Client: How does an antibody hold on to exposed strands where greasy side chains sit among charged and polar ones? That is the problem posed by this zinc ribbon domain-containing protein from Bacteroidota.

The target sequence: MAEIPENNCPKCNKPTLSPYAKQCRYCGYSWHHLCVAQFKLNHVLQITVRKFFLIGQIIEGEIKEGQRIDLRMLGLNKKPKIEAIEFALYRQDKKAWEEIALGTDILTEDEKQYLKKIDLPKIIEIIS

The starting antibody Fv, numbered sequentially along each chain: VH: EVQLVESGGGLVQPGGSLRLSCAASGFTFSSYGMHWVRQATGKGLEWVSGINVLGQTEYPDSVKGRFTISRENAKNSLYLQMNSLRAGDTAVYYCARDHQEFTPWNGGMDVWGQGTTVTVSS VL: DIQMTQSPSTLSASVGDRVTITCRASQSVNNYFAWYQQKPGKAPKLLIYKASNLHSGVPSRFSGSGSGTEFTLTISSLQPDDFATYYCKQYRYDDTFGQGTKVEIK

Modelled complex:
Amino acid sequence: MAEIPENNCPKCNKPTLSPYAKQCRYCGYSWHHLCVAQFKLNHVLQITVRKFFLIGQIIEGEIKEGQRIDLRMLGLNKKPKIEAIEFALYRQDKKAWEEIALGTDILTEDEKQYLKKIDLPKIIEIIS
Amino acid sequence: EVQLVESGGGLVQPGGSLRLSCAASGFTFSSYGMHWVRQATGKGLEWVSGINVLGQTEYPDSVKGRFTISRENAKNSLYLQMNSLRAGDTAVYYCARDHQEFTPWNGGMDVWGQGTTVTVSS
Amino acid sequence: DIQMTQSPSTLSASVGDRVTITCRASQSVNNYFAWYQQKPGKAPKLLIYKASNLHSGVPSRFSGSGSGTEFTLTISSLQPDDFATYYCKQYRYDDTFGQGTKVEIK
């Protein structure tokens, strides 16, 4: 990934200096409250005839269907809606854990292939 | 029609080796975890090995180090290489598909083959 | 290692009876738990997955309940097709089957 995608003020639509900014330098609007969770993205997986899933762990906050996954920190200028939340069982060497699978619908095939190739894990934000 | 067909069973001496195969059809093989489960005559079911959609493998202590599960997704095929066979390995061996809710491991083995018989005898 | 104990080992029942089979795990398996039916000379069939979800094509007289360490399979009105051996299985950890419960005609 070579580009940093836009992070524009949700009120005035003017650009910010980074994908991490939460306040507009032009109109002063602050949007820290729109981030409802931090999600450590561990894997992505396409389930045949179902959805594309972003699988990982909630680090902070709570998630629910209808919220959006902010992919801008990964280099994609999209915020897909969470259409499904499922639990993925993982186990190895007599240990077991659960990861959270966030189902999405709007990613193109090119975008899915891009996400399959990036170096994971990465921390991303869930926004309202 | 979803189908699993095992092959490669037979009579083998203790200490010998055998390779079982399972041919899958009627579904997208690479999207499912797969298992081997065995049953000795008159006995219960025993899980023997699993391989998930990520290619990670698991074995119970009774066979770890002797058995190797593998898959060839391009050939819709699952394999079990069995080495250092013992009389206690005598059983019918089933190939089973993990139920695809979503995850690498779902555990709801929803499609089973007919089984192939392995007899380990002096 | 996790132990799975079914009770009873054998059960005699008549058509129409309500049948209950219990399975206990030696440690919590949450709801990663399944029930199987097996008839002689045949492969097992999945009845219940995720503790309480009825598998497609399984008659509604079958139901599963429980979580953690104790699980129950119930057949509300036993039918002739239901005389078989039933196995529980946990799959939170290395898959482990119970020893089986044979349901026989009384």
């Amino acid at each position: 990934m070579a580009e940093i995608p836009e992070n524009n003020c949700p009120k005035c639509n003017k650009p910010t200096l980074s994908p991490y900014a939460k306040q507009c330098r032009y109109c002063g609007y602050s949007w820290h409250h729109l981030c409802v969770a931090q999600f450590k993205l561990n894997h992505v997986l396409q389930i045949t005839v179902r959805k594309f899933f972003l699988i990982g762990q909630i680090i902070e906050g709570e998630i629910k269907e209808g919220q959006r996954i902010d992919l801008r920190m990964l280099g994609l200028n999209k915020k897909p809606k969470i259409e499904a939340i499922e639990f993925a069982l993982y186990r190895q060497d007599k240990k077991a854990w659960e990861e959270i699978a966030l189902g999405t619908d709007i990613l193109t095939e090119d975008e899915k292939q891009y996400l399959k190739k990036i170096d994971l894990p990465k921390i991303i934000e869930i926004i309202s | 029609e979803v189908q699993l067909v095992e092959s490669g069973g037979g009579l083998v001496q203790p200490g010998g080796s055998l390779r079982l195969s399972c041919a899958a059809s009627g579904f997208t093989f690479s999207s499912y975890g797969m298992h081997w489960v065995r049953q000795a005559t008159g006995k219960g079911l025993e899980w023997v090995s699993g391989i998930n959609v990520l290619g990670q493998t698991e074995y119970p202590d009774s066979v770890k180090g002797r058995f190797t599960i593998s898959r060839e997704n391009a050939k819709n095929s699952l394999y079990l290489q069995m080495n250092s066979l013992r009389a206690g390995d005598t059983a019918v061996y089933y190939c089973a598909r993990d139920h695809q809710e979503f995850t690498p491991w779902n555990g709801g083995m929803d499609v089973w083959g007919q089984g192939t018989t392995v007899t380990v005898s002096s | 290692d996790i132990q799975m104990t079914q009770s009873p080992s054998t059960l005699s029942a008549s058509v129409g009876d309500r049948v209950t089979i219990t399975c206990r795990a030696s440690q919590s398996v949450n709801n990663y738990f399944a029930w199987y039916q097996q008839k002689p000379g045949k492969a097992p069939k999945l009845l219940i997955y995720k503790a309480s979800n009825l598998h497609s094509g399984v008659p509604s007289r079958f139901s599963g309940s429980g979580s953690g360490t104790e699980f129950t399979l119930t057949i509300s009105s036993l039918q002739p097709d239901d005389f078989a051996t039933y196995y529980c299985k946990q799959y939170r950890y290395d898959d482990t089957f119970g020893q089986g419960t044979k349901v026989e005609i009384k």

Consultant: It has to cover the greasy patches while offering partners to the polar groups it buries. All structures and binding effects here, however plausible, are computed rather than measured.

Client: For the opening round, is heavy-chain E58Y with light-chain Y91F/D94T a downgrade from the starting baseline?

Consultant: Yes, a predicted downgrade. Originally, heavy-chain Glu58 forms a salt bridge with target Arg91, light-chain Tyr91 hydrogen-bonds to that arginine through its backbone, and light-chain Asp94 pairs with target Lys94. The variant has no reliable pose. Removing two acids facing a basic patch may be the cause, but the edits cannot be separated.

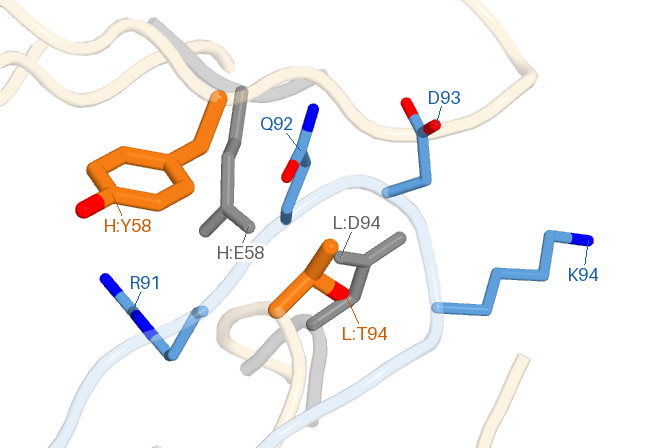
Heavy-chain E58Y and light-chain D94T near target Arg91 and Lys94, with old side chains gray, new ones orange and target residues blue. Here and below, any dashes link polar atoms that lie close in one sampled model; the discussion ignores those that don't recur across predictions.

Client: Is light-chain Y32I predicted to be an improvement?

Consultant: No, roughly equal. The tyrosine rests against target Leu89 and Glu98 and hydrogen-bonds to the latter. Isoleucine keeps only Leu89, and heavy-chain Glu101 also loses its backbone hydrogen bond to target Arg50. Neither bond looks essential.

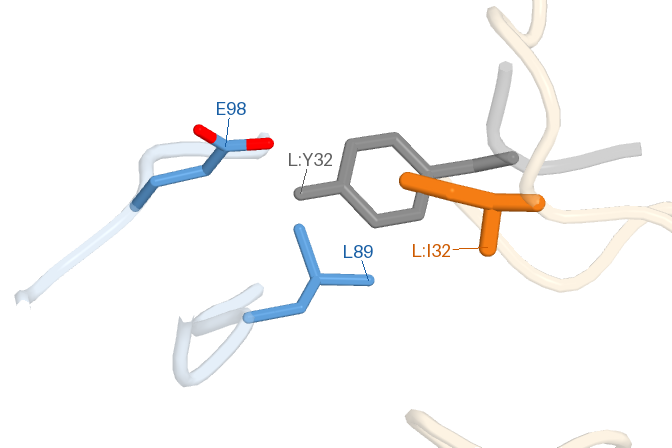
Light-chain Y32I beside target Leu89 and Glu98.

Client: Does heavy-chain E58K with light-chain Y93K weaken or strengthen the grip?

Consultant: It weakens the predicted grip greatly. Heavy-chain Glu58 pairs with target Arg91 in the baseline, where light-chain Tyr93 lies against target Ala96 and bonds to Arg91 through its backbone. No trustworthy pose emerges with the lysines. Repulsion from the target's basic residues is a reasonable inference.

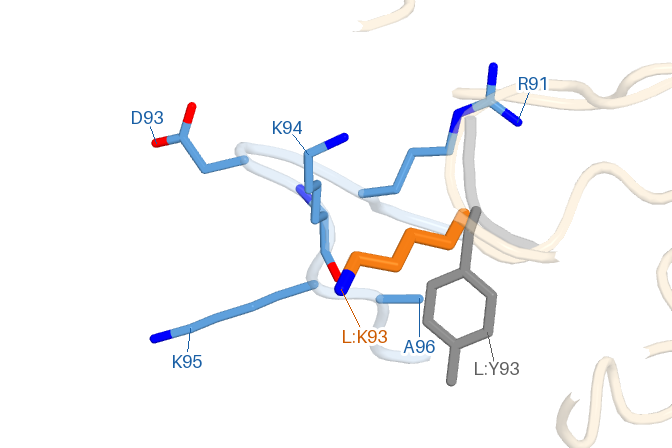
Light-chain Y93K near target Arg91, Lys94 and Ala96, with the variant laid onto the earlier pose.

Client: Does heavy-chain E58D with light-chain R92Y give better affinity?

Consultant: No, predicted affinity is about equal. The shorter heavy-chain Asp58 still reaches target Arg91, so the charge may matter more than the length. Light-chain Tyr92 settles against target Leu89 and Ala96, which the arginine only grazes. Possibly offsetting that, light-chain Tyr93 leaves Ala96 and heavy-chain Glu101 loses its bond to target Arg50.

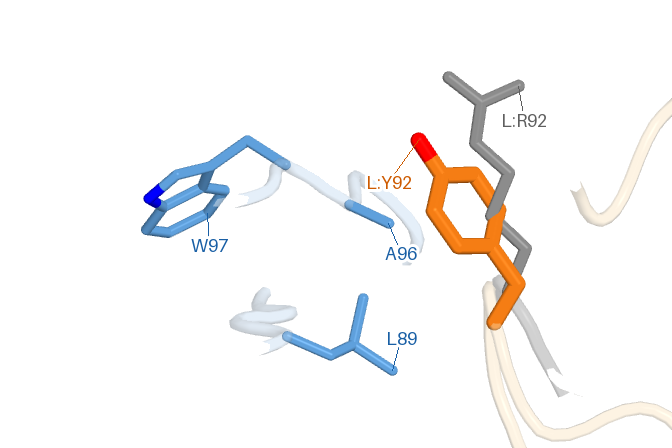
Light-chain R92Y beside target Leu89, Ala96 and Trp97.

Client: Where does heavy-chain H35L/F102L with light-chain D94N land relative to the baseline?

Consultant: On par, by prediction. Heavy-chain Leu102 nestles among target Ile47, Phe53, Glu86 and Ala101, whereas the phenylalanine only skims the surface. However, heavy-chain Leu35 gives up the histidine's faint contact with target Arg91, light-chain Asn94 forfeits the salt bridge to target Lys94, and the bond from heavy-chain Glu101 to target Arg50 goes. Gains and losses may cancel.

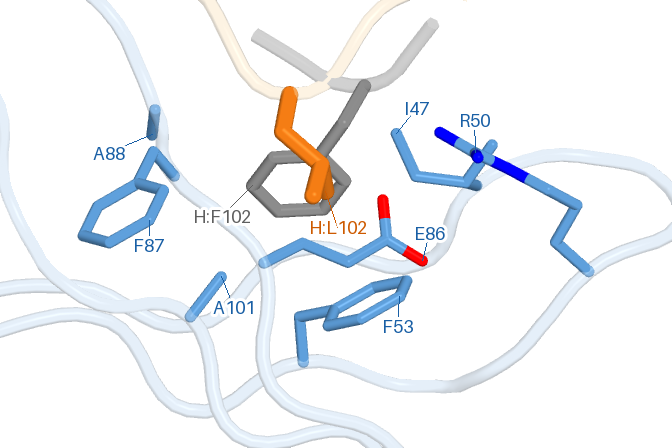
Heavy-chain F102L among target Ile47, Phe53, Glu86 and Ala101.

Client: Is binding lost with heavy-chain E101D and light-chain Y91E/D95R?

Consultant: Yes, predicted binding declines sharply. In the baseline, the backbones of heavy-chain Glu101 and light-chain Tyr91 bond to target Arg50 and Arg91 respectively, and light-chain Asp95 pairs with Arg91. The variant cannot be placed with confidence. Swapping an arginine's acidic partner for another arginine is the natural suspect, though the other edits may contribute.

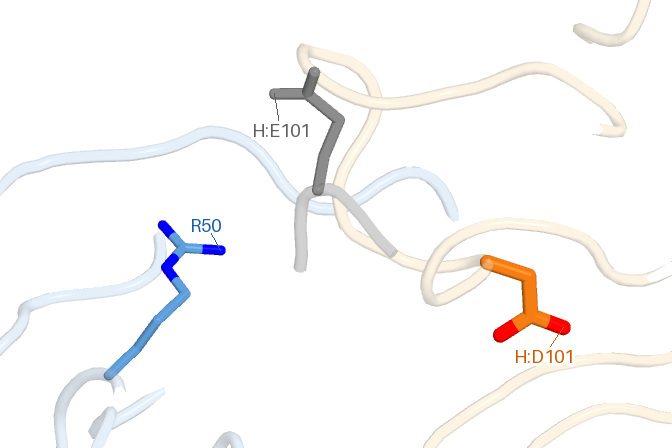
Heavy-chain E101D near target Arg50, with the variant laid onto the earlier pose.

Client: Should light-chain Y32L be considered a downgrade?

Consultant: No, the prediction is essentially a lateral move. Like isoleucine, leucine keeps the contact with target Leu89 and drops those with Glu98. A hydrophobic side chain seems sufficient here.

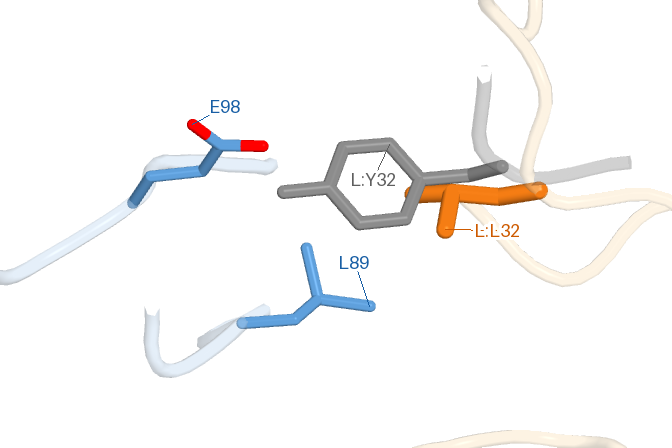
Light-chain Y32L beside target Leu89 and Glu98.

Client: Is heavy-chain E101Q with light-chain D95N an improvement?

Consultant: No, they are modelled as roughly equal to the baseline. Heavy-chain residue 101 trades its backbone bond to target Arg50 for packing against Ile47, and heavy-chain Ser31 loses its hydrogen bond to target Thr48. Light-chain Asn95 merely brushes target Arg91, so the aspartate's salt bridge looks dispensable in this setting, perhaps because heavy-chain Glu58 remains.

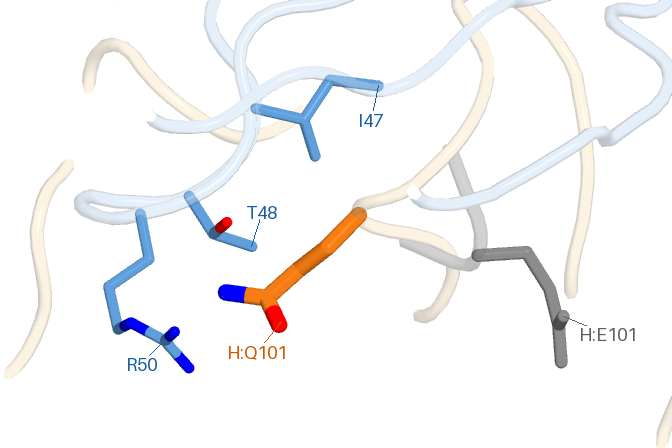
Heavy-chain E101Q near target Ile47, Thr48 and Arg50.

Client: Does heavy-chain F102D/T103K with light-chain R92Y weaken or strengthen the grip?

Consultant: Neither, the computed grip is essentially unchanged. Heavy-chain Asp102 gains a salt bridge to target Arg50, but heavy-chain Lys103 gives up the threonine's packing on target Ala88. Heavy-chain Trp105 shifts from target Arg91 to Ala88, and light-chain Tyr92 again covers target Leu89 and Ala96. The new salt bridge may only repay the cost of stripping water from its charges.

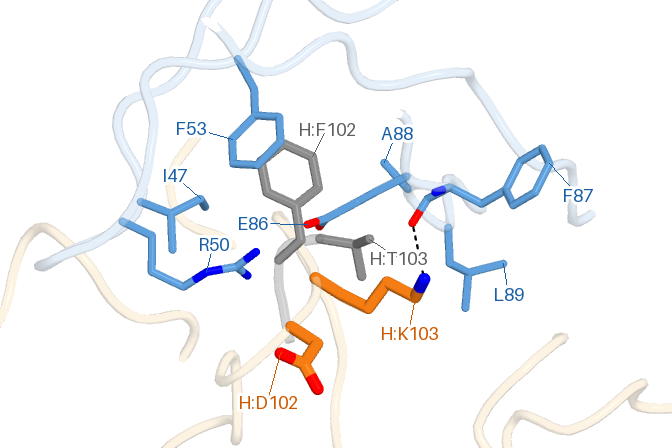
Heavy-chain F102D/T103K near target Ile47, Arg50, Phe87 and Ala88.

Client: Does heavy-chain T28S give better affinity?

Consultant: No, expected affinity is about equal. Both side chains make only glancing contact with target Thr48, so the missing methyl probably matters little. The starting design is still the baseline.

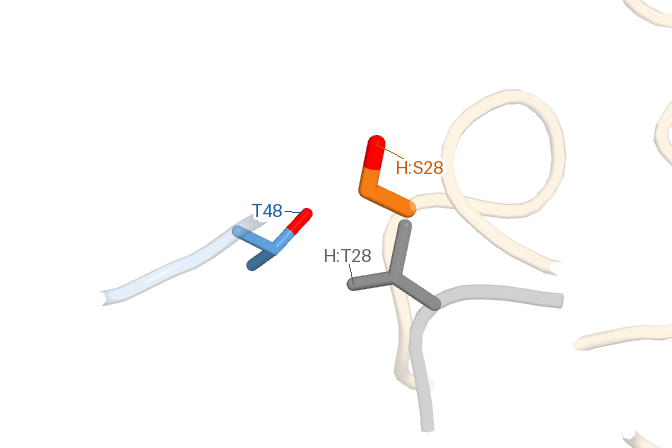
Heavy-chain T28S near target Thr48.

Client: Where does heavy-chain S31E land relative to the baseline?

Consultant: Above it in the predictions, so it is carried forward. In this first heavy-chain binding loop, serine hydrogen-bonds to target Thr48. Glutamate bonds to both that threonine's side chain and its backbone, and lies along target Gln46, Ile47 and Thr48. Its longer reach and hydrogen-bond-accepting carboxylate likely explain the gain.

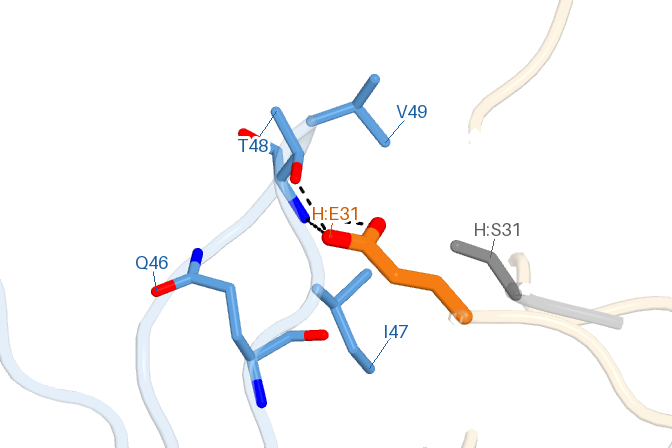
Heavy-chain S31E beside target Gln46, Ile47 and Thr48.

Client: Is binding lost with heavy-chain V53Y/P104A?

Consultant: No, binding is predicted to improve, and both edits join the baseline. Heavy-chain Tyr53 keeps the valine's packing against target Leu45 and adds a hydrogen bond to target Tyr90. Heavy-chain Pro104, which by now rests on target Leu45 and Ala88, becomes an alanine that lightly touches target Leu89. The new bond is an attractive explanation, but removing proline also frees the loop's backbone, and this round cannot divide the credit.

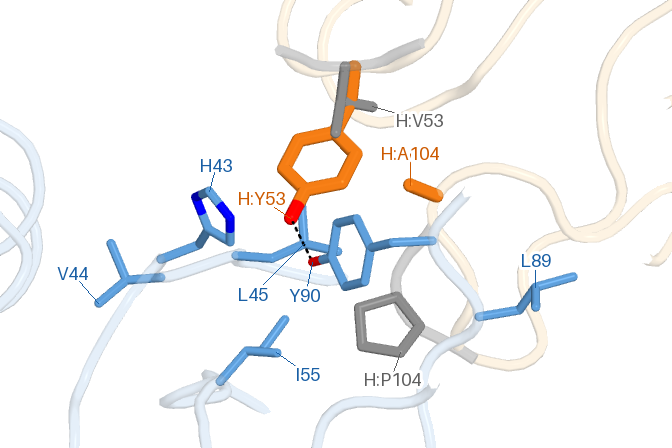
Heavy-chain V53Y/P104A near target Leu45, Leu89 and Tyr90, with the old binder laid onto the new pose.

Client: Is heavy-chain W105F with light-chain Y91L/Y93W a downgrade?

Consultant: No, a predicted upgrade, and all three edits are kept. Heavy-chain Trp105 lies against target Tyr90 in the baseline, while phenylalanine finds no lasting contact. Light-chain Leu91 retains the backbone bond to target Arg91, and light-chain Trp93 covers target Ala96 as the tyrosine does. These contacts do not explain the gain.

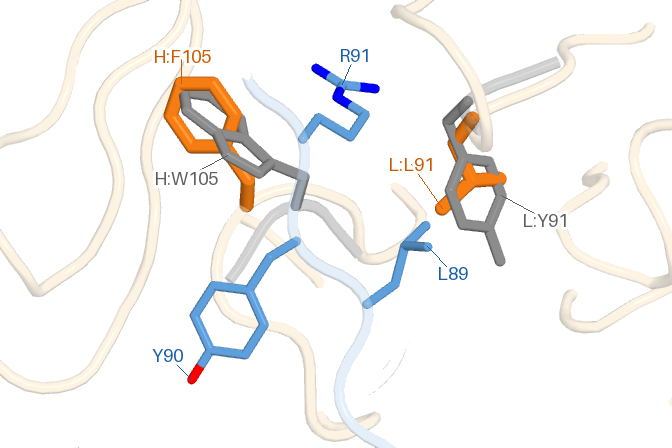
Heavy-chain W105F and light-chain Y91L near target Leu89, Tyr90 and Arg91.

Client: Is heavy-chain Y53I an improvement on that baseline?

Consultant: No, it is predicted to be a large step backward, so the tyrosine stays. Isoleucine still meets target Leu45 but, like the original valine, cannot hydrogen-bond to target Tyr90. This lone edit suggests that a greasy contact is insufficient, and that the ring, its hydroxyl or both matter.

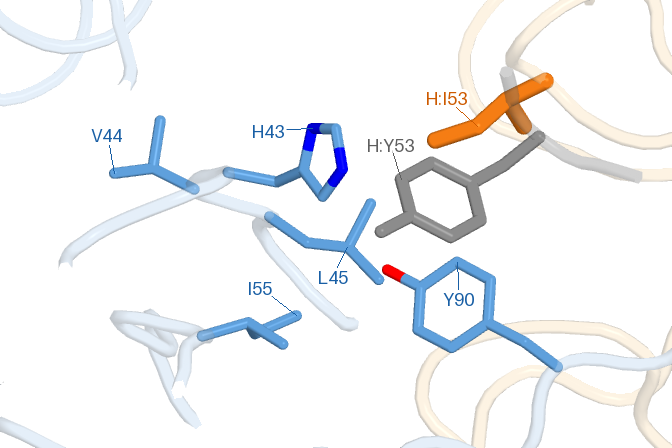
Heavy-chain Y53I near target Leu45 and Tyr90.

Client: Which design is best overall?

Consultant: The one combining heavy-chain S31E/V53Y/P104A/W105F with light-chain Y91L/Y93W. It is predicted to bind far better than the start, although its modelled interface is only moderately certain.

Its sequence: VH: EVQLVESGGGLVQPGGSLRLSCAASGFTFSEYGMHWVRQATGKGLEWVSGINYLGQTEYPDSVKGRFTISRENAKNSLYLQMNSLRAGDTAVYYCARDHQEFTAFNGGMDVWGQGTTVTVSS VL: DIQMTQSPSTLSASVGDRVTITCRASQSVNNYFAWYQQKPGKAPKLLIYKASNLHSGVPSRFSGSGSGTEFTLTISSLQPDDFATYYCKQLRWDDTFGQGTKVEIK

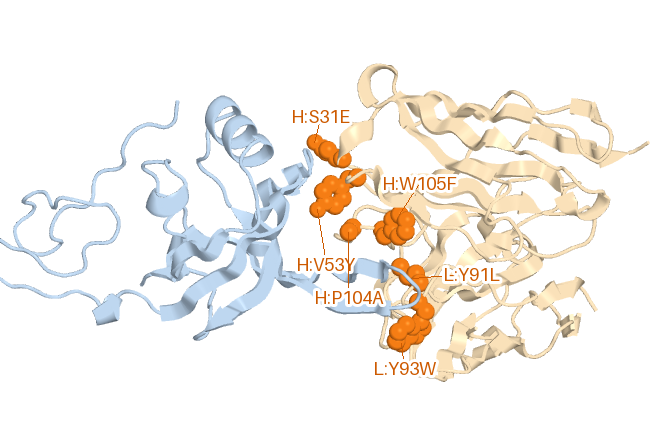
The final complex, with the target pale blue, the binder pale orange and side chains that differ from the start as orange spheres.

Client: So what does this target want from a binder?

Consultant: The predictions favor side chains that pack and hydrogen-bond at once. The clearest cases are glutamate at heavy-chain 31, against target Gln46 through Thr48, and tyrosine at heavy-chain 53, spanning target Leu45 and Tyr90.

Target Leu89 takes hydrophobic cover from light-chain 32, whether aromatic or aliphatic, and in the final model forms a backbone-to-backbone hydrogen bond with heavy-chain Ala104. Target Ala96 sits under an aromatic ring at light-chain 93.

The basic patch is met by acids: heavy-chain Glu58 and light-chain Asp95 at target Arg91, and heavy-chain Asp61 at target Lys94. Variants neutralizing light-chain 94 or 95 hold level, while both variants lacking an acid at heavy-chain 58 fall, albeit with other edits present. The predictions argue against adding positive charge facing this patch, and against replacing heavy-chain Tyr53 with a smaller aliphatic side chain.